# A Nanobody on a Hemerythrin-like Protein, Edit by Edit

The target is a hemerythrin-like domain-containing protein from Sphingomonas, and residues are numbered sequentially along each chain.

Target: MDVASQGYAADREDRASWSRLIDDHDRIAERCVDLVALLQRRHRNCAAASRKLVDLAVLVADHLGVEDDIVDLSALATEADYAPETVERMAAELAALRRDWRVYIGRWLPTIEPADWTEFRAESEAMLERLSHQVKRESALLYDDALQTGVIATGPVELH

Starting nanobody: QVQLVESGGGLVQAGGTLKLSCAASGSISDFARMAWYRQAPGKQRELVASITSTGTTFYADSVKGRFTISKDNAENTLYLRMNSLKPEDTAVYYCKANKPRGYFSDRYWGQGTQVTVSS

A model of the two together, with the target as the first chain:
Amino acid sequence: MDVASQGYAADREDRASWSRLIDDHDRIAERCVDLVALLQRRHRNCAAASRKLVDLAVLVADHLGVEDDIVDLSALATEADYAPETVERMAAELAALRRDWRVYIGRWLPTIEPADWTEFRAESEAMLERLSHQVKRESALLYDDALQTGVIATGPVELH
Amino acid sequence: QVQLVESGGGLVQAGGTLKLSCAASGSISDFARMAWYRQAPGKQRELVASITSTGTTFYADSVKGRFTISKDNAENTLYLRMNSLKPEDTAVYYCKANKPRGYFSDRYWGQGTQVTVSS
Repeated sequence: MDVASQGYAADREDRASWSRLIDDHDRIAERCVDLVALLQRRHRNCAAASRKLVDLAVLVADHLGVEDDIVDLSALATEADYAPETVERMAAELAALRRDWRVYIGRWLPTIEPADWTEFRAESEAMLERLSHQVKRESALLYDDALQTGVIATGPVELH
Repeated sequence: QVQLVESGGGLVQAGGTLKLSCAASGSISDFARMAWYRQAPGKQRELVASITSTGTTFYADSVKGRFTISKDNAENTLYLRMNSLKPEDTAVYYCKANKPRGYFSDRYWGQGTQVTVSS
């Protein structure tokens, strides 16, 4: 007896949930690029950096709440035929990122001070790269799962 | 509320050594970051060194190789060991702590300790 159809999303809810998660990942990646670009400008705009980091922190927190409720990323990686030790490493990397992100946010928010700019820039460039890499990895898993389960379909390529 | 009290400042000759302490009124193990800043007369306050909850340190270029930041969680104290002191290190040195509170942090400052380096 199979009482558990344990797919991540039922029919219409699956597409909506998939779309929400992909959308969140794209927005997170865009915010990371925007913030990195701001940090590289000659003018050190602490107020703008503080606002962008707050906006990103809210977006990430909202996303993790949704993602935790509806997605098992280790299960997706297993279904994508990653080796068990690779799946374990991916899970450990995500756990470390979530912990490090919370500490990073608590270090810098709500306001970045002018005296701290050089330290903030150095740490932020590293942290934002890690975050971007993770959401890209998660999107790849979600696309693979959506194609396998028919939540989205592969379309023909037309060269005209 | 967290209180921070600096000590260990004073007058020292160029080339000398000082060790500053910053005693916290509560546990520092939960702080996301602690740091030393300094402010010379007529200048803006500048970061000297910082240490994170995980032990990662950062130093201003002007003190790198001469100053060492450390902390003792058991004694709830932050330290700054200053070697090879120069007259340009003369300033009031301040301790700061970032204590996480939800998504943000509360910021606490000490009152400062004077360091004077004579030529």

Every structure and every change in binding described here is computed; nothing has been measured.

## Across the three loops

Q: In terms of binding, is the R33G + F104V mutant an improvement or a regression over the baseline, which for now is the starting design?

A: A regression, by prediction, so the baseline stays. R33, in CDR1, lies against the target's R107 and W108 and forms salt bridges with its acidic D116 and E119. F104, in CDR3, rests on the target's L109 and P110. The mutant's placement on the target is too uncertain to read new contacts. Glycine has no side chain to pair with those acids, which may be part of the cost, but F104V changes at the same time and the two can't be separated.

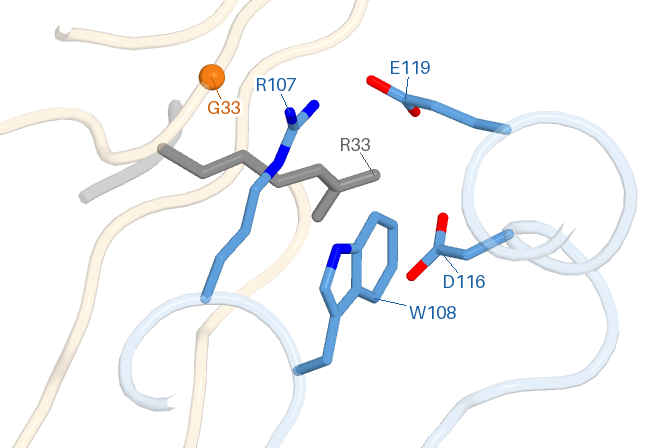
Close-up of R33G, with the old side chain in gray, the new one in orange and the target's R107, W108, D116 and E119 in blue. Each close-up shows one of several predicted models, with close polar atoms joined by dashes; the description keeps to bonds found in a majority of the models.

Q: If you can, please tell me: with the T52L + F58L mutant, does the binder become less sticky toward the target?

A: Yes, it is predicted to be less sticky, and the baseline is unchanged. Both positions are in CDR2. In the baseline, T52 touches the target's R107, while F58 covers T118 and E119. What the two leucines do instead is unclear, because the model doesn't settle on a reliable pose. Losing the aromatic ring at 58 is one possible cause, though this pair alone can't show which edit matters.

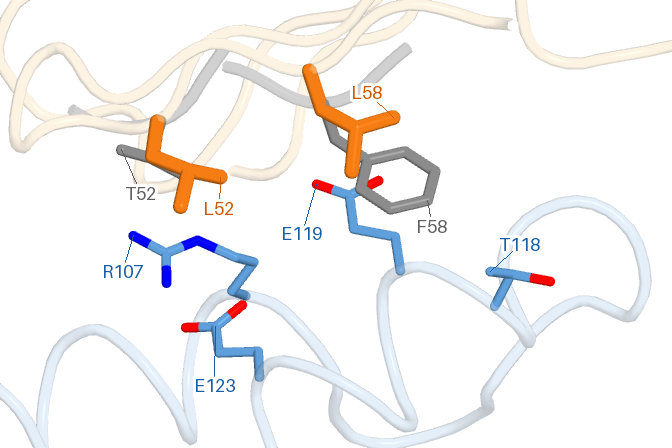
Close-up of T52L and F58L, with the target's R107, T118, E119 and E123.

Q: Is the S50A + S105N mutant a weaker or stronger partner for the target?

A: Weaker, it appears from the prediction, and the baseline holds. S50, in CDR2, hydrogen-bonds to the target's E119. S105, in CDR3, reaches the backbone of the target's G106 and L109 with its side chain, and its own backbone also bonds with that of L109. The mutant's contacts can't be read with confidence. Alanine can't replace the serine's side-chain hydrogen bond to E119, a likely loss, but the share due to S105N remains unknown.

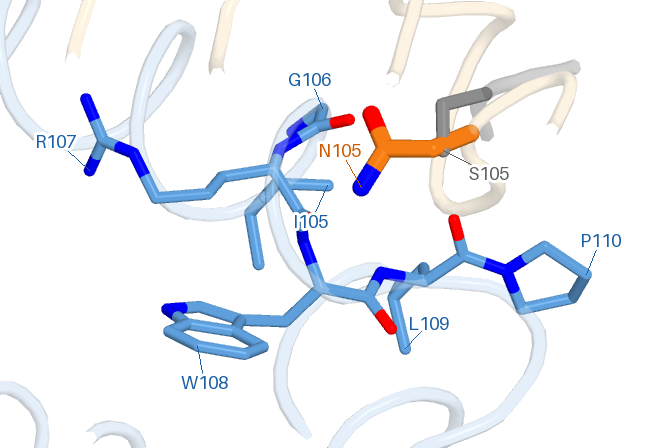
Close-up of S105N, laid onto the earlier design's pose, with the target's I105, G106, R107, W108, L109 and P110.

## CDR1 and the tip of CDR3

Q: When you have a moment, I would like to know how the A32I + F104M mutant compares with the baseline in its affinity for the target.

A: It is predicted to outperform the baseline, and both edits are carried forward. A32, in CDR1, touches the target's R107 and bonds to it through its own backbone. I32 keeps that backbone bond and also covers V103 and G106, probably because its side chain is larger. M104 keeps the contact with P110 but not the one with L109. There are losses elsewhere too: R33 leaves W108, Y103 leaves A61, and S105 gives up its backbone bond with L109. The gain belongs to the pair, not to either edit alone.

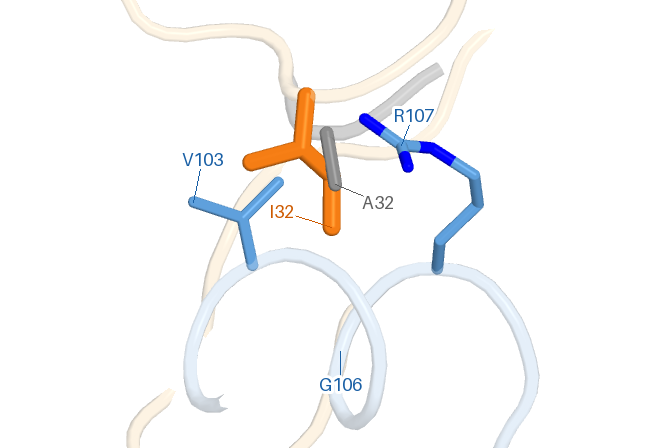
Close-up of A32I, with the target's V103, G106 and R107.

## CDR2

Q: Thinking about F58L for the binder, this time on its own. Worth it?

A: Probably not; binding is predicted to fall by a large margin, and the baseline stays. F58 still lies over the target's T118 and E119. No dependable pose shows what L58 does there. Since this is the only edit, the loss can be assigned to it. Leucine is hydrophobic too, so the aromatic ring itself is likely what counts.

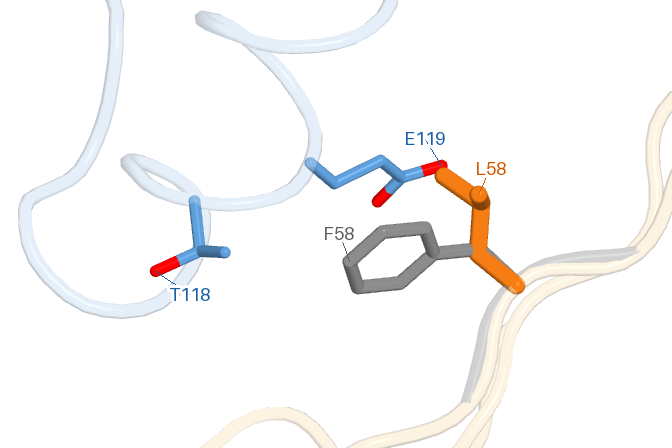
Close-up of F58L, laid onto the earlier design's pose, with the target's T118 and E119.

Q: In terms of binding, is the T52Y mutant an improvement or a regression over the baseline?

A: An improvement, and a large one by prediction, so Y52 joins the baseline. T52 touches only the target's R107. Y52 keeps that contact, extends over E119 and E123, and hydrogen-bonds to both acids. The edit stands alone, so the credit is its own. A plausible reason is that tyrosine combines a broad ring with a polar hydroxyl, which suits a patch where an arginine sits beside two glutamates.

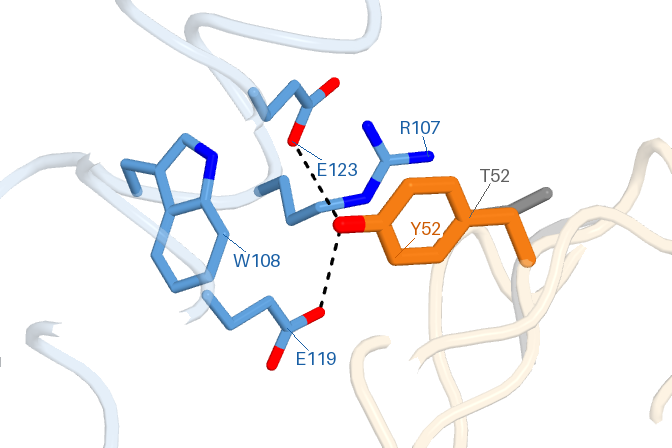
Close-up of T52Y, with the target's R107, W108, E119 and E123.

## CDR1 and CDR3 together

Q: If you can, please tell me: with the I32N + S105D mutant, does the binder become less sticky toward the target?

A: No, it is predicted to become stickier, and both edits enter the baseline. N32 gives up I32's contact with the target's G106 but stays against V103 and R107 and keeps its backbone bond to R107. Its side chain adds hydrogen bonds to R107 and to the backbone of V103, which a hydrocarbon side chain can't make; that may be why the swap is tolerated or better. D105 sits against G106 and pairs with it backbone to backbone. Nearby, the binder's own R107 gains a bond to the backbone of G106 and loses one to T111, while Y103 moves off the target's R102. The two edits share the credit.

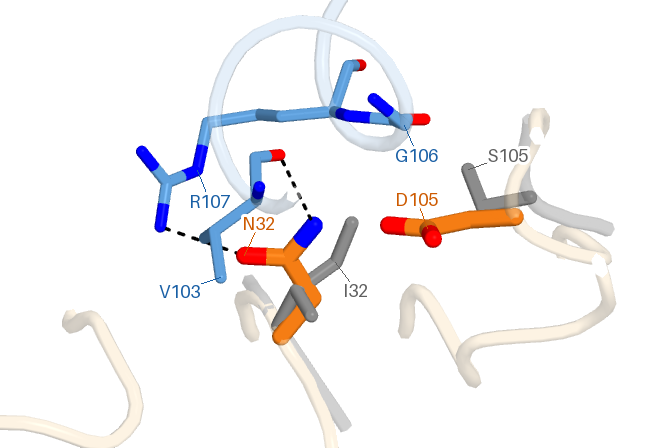
Close-up of I32N and S105D, with the target's V103, G106 and R107.

Q: Is the N32R + R107K mutant a weaker or stronger partner for the target?

A: Much weaker, according to the prediction, and the baseline stands. N32 makes the contacts just described with the target's V103 and R107. The binder's R107, in CDR3, hydrogen-bonds to the backbone of the target's G106, R107 and L109. Neither replacement has a trustworthy modelled position. R32 would bring a positive charge toward the target's own R107, which may repel it, but R107K could equally contribute.

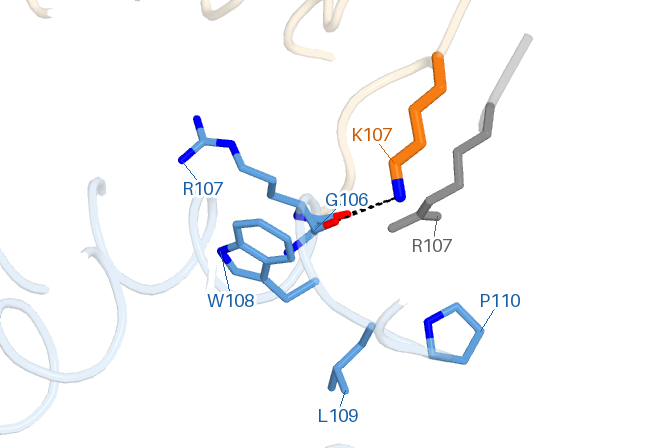
Close-up of the binder's R107K, with the target's G106, R107, W108, L109 and P110.

## Position 52 and its neighbors

Q: When you have a moment, I would like to know how the Y52D + D105T mutant compares with the baseline in its affinity for the target.

A: It is predicted to fall far short of the baseline, which is kept. Y52 covers the target's R107, E119 and E123 and hydrogen-bonds to the two glutamates; D105 lies on G106 and bonds with its backbone. The mutant's own contacts remain unresolved. Aspartate at 52 would put a negative charge near two others, a likely source of repulsion, though D105T blurs the reading.

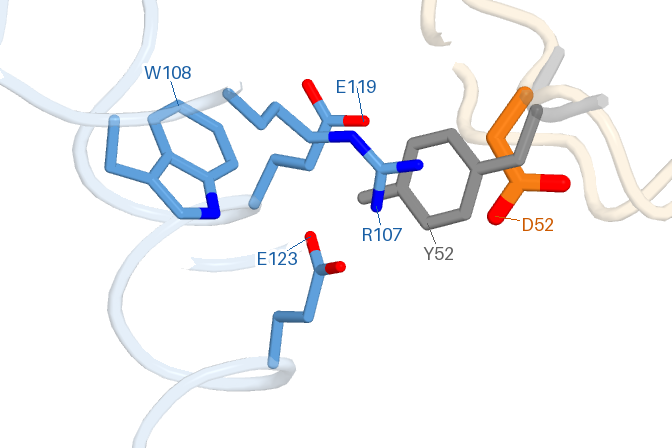
Close-up of Y52D, with the target's R107, W108, E119 and E123.

Q: Thinking about N32L + Y52K for the binder. Worth it?

A: Probably not; a large fall in binding is predicted, and nothing is carried forward. N32 hydrogen-bonds to the target's R107 and the backbone of V103, while Y52 spans R107, E119 and E123. No firm pose shows what replaces these contacts. Leucine's side chain can't form hydrogen bonds, so those made by N32's side chain would go, but the effect of Y52K is mixed in with this.

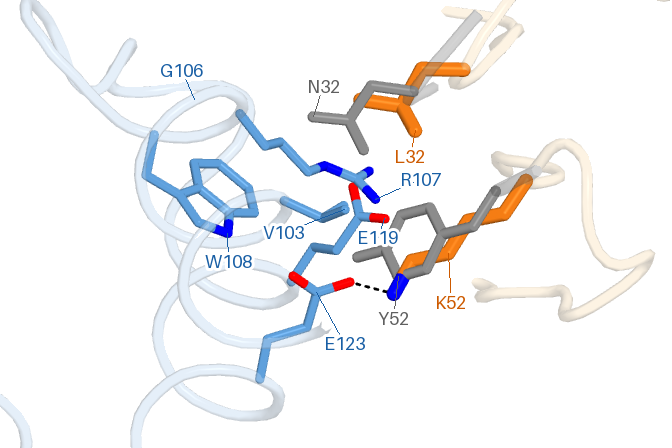
Close-up of N32L and Y52K, with the target's V103, G106, R107, W108, E119 and E123.

Q: In terms of binding, is the S50K + Y103L mutant an improvement or a regression over the baseline?

A: A regression, and a large one by prediction; the baseline remains. S50 hydrogen-bonds to the target's E119. Y103, in CDR3, has only slight contact with A61, I105 and G106. The new side chains can't be placed reliably. Lysine's charge is opposite to that of E119, so charge at that contact doesn't explain the drop. The contacts leave the cause open.

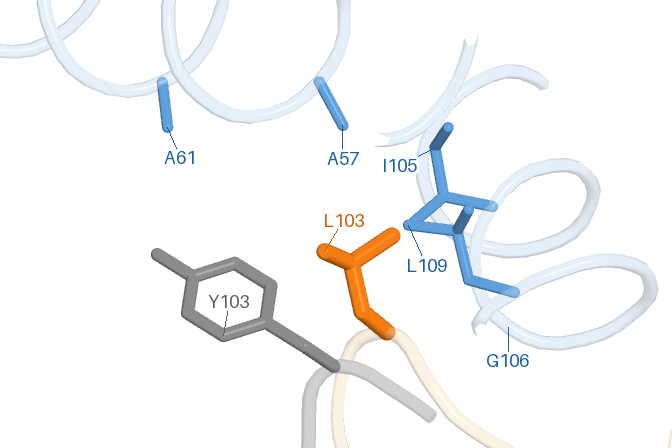
Close-up of Y103L, laid onto the earlier design's pose, with the target's A57, A61, I105, G106 and L109.

Q: If you can, please tell me: with the Y52R mutant, does the binder become less sticky toward the target?

A: Yes, far less sticky by prediction, and Y52 stays. Here the new contacts are visible, and the edit is alone. R52 forms salt bridges with the target's E119 and E123 and still touches R107 and E123. Yet it also sits close to R107, which carries the same positive charge, and that repulsion may outweigh the new pairings. Elsewhere, N32 no longer rests against R107, and M104 loses L109.

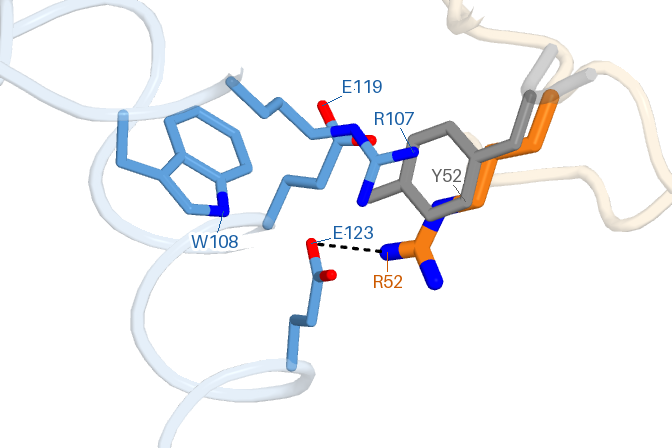
Close-up of Y52R, with the target's R107, W108, E119 and E123.

Q: Is the S50T + Y52F mutant a weaker or stronger partner for the target?

A: Much weaker, it appears from the prediction, so the baseline is unchanged. S50 bonds to the target's E119, and Y52 bonds to E119 and E123 while covering R107. The mutant's pose is too uncertain to interpret. Phenylalanine keeps the ring but lacks the hydroxyl, so the hydrogen bonds made by Y52's side chain would be lost. That may explain much of the fall, but S50T is not ruled out.

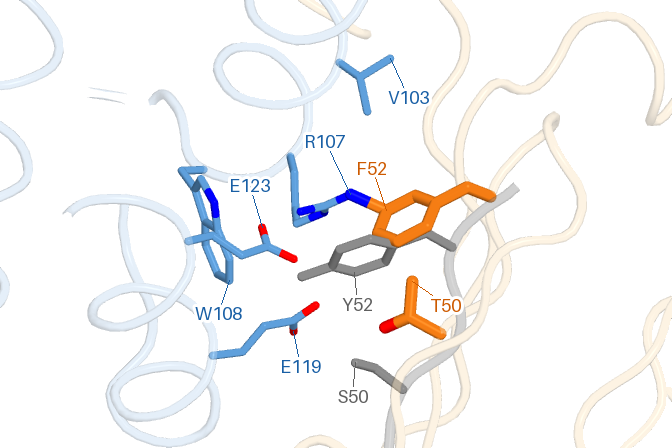
Close-up of S50T and Y52F, with the target's V103, R107, W108, E119 and E123.

Q: When you have a moment, I would like to know how the Y52V + D105S mutant compares with the baseline in its affinity for the target.

A: It is predicted to fall far short, and the baseline holds. V52 touches only the target's R107; both glutamates are lost, probably because valine is small and nonpolar. S105 bonds to the backbone of G106, and its own backbone pairs with L109. K96 even gains a salt bridge with D116, and the binder's R107 picks up the backbone of W108 and T111 while losing that of G106. N32 loses its side-chain bond to the target's R107. The gains don't rescue the pair, whose effects can't be divided.

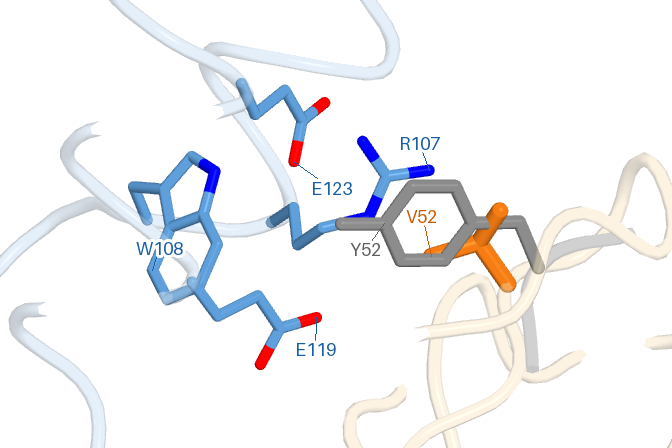
Close-up of Y52V, with the target's R107, W108, E119 and E123.

Q: Thinking about Y52D + N98E for the binder. Worth it?

A: Probably not; binding is predicted to drop sharply, and the baseline is kept. Y52 makes its usual contacts with the target's R107, E119 and E123, and N98, in CDR3, hydrogen-bonds to the backbone of R107. The replacements have no clear modelled contacts. An acid at 52 again faces two target glutamates, a likely penalty, but N98E may add its own.

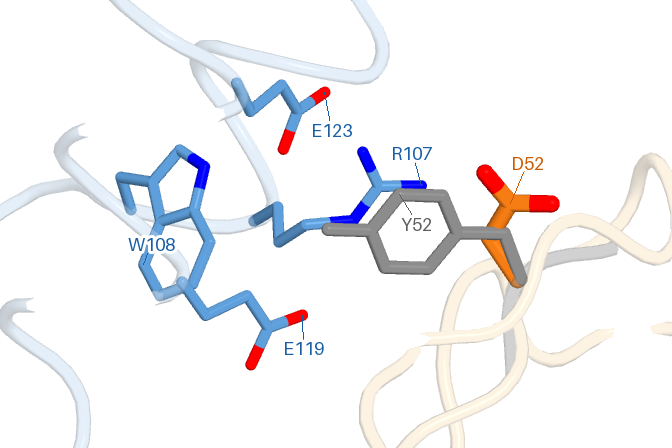
Close-up of Y52D, laid onto the earlier design's pose, with the target's R107, W108, E119 and E123.

## The whole interface

The best design overall is the I32N + S105D mutant. Relative to the start it carries A32N, T52Y, F104M and S105D, and it is predicted to bind far better.

Final nanobody: QVQLVESGGGLVQAGGTLKLSCAASGSISDFNRMAWYRQAPGKQRELVASIYSTGTTFYADSVKGRFTISKDNAENTLYLRMNSLKPEDTAVYYCKANKPRGYMDDRYWGQGTQVTVSS

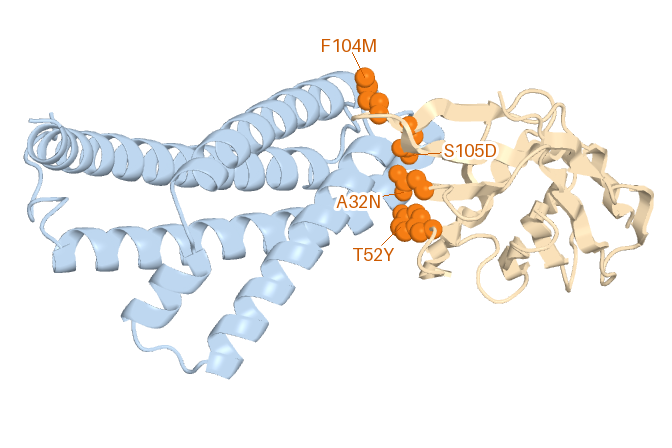
The whole final complex, with the target in pale blue, the binder in pale orange and the side chains that differ from the start as orange spheres.

## What this target wants from a binder

The predictions favor a binder that meets a mixed surface: the target's R107 beside the acids D116, E119 and E123, with the backbone around G106 close by.

Position 52 has the clearest evidence. Tyrosine, which joins a ring to a hydroxyl, is favored; arginine alone is predicted to cost a great deal despite its salt bridges. Lysine, aspartate, valine and phenylalanine also sit in losing mutants, though always with a second edit. At 58, keep phenylalanine: leucine alone is predicted to be much worse.

At 32, asparagine suits the target's V103 and R107. Isoleucine also appears in a winning pair, while leucine and arginine appear only in losing ones. At 105, aspartate is favored over serine, but only alongside I32N. Methionine at 104 likewise comes from a winning pair.

Serine at 50 and arginine at 33 are best kept, since both meet target acids and every mutant that replaces them falls, though never through that edit alone. N98 and the binder's R107 deserve the same caution. Above all, avoid judging a side chain at 52 by charge pairing alone: it must suit the target's arginine as well as its glutamates.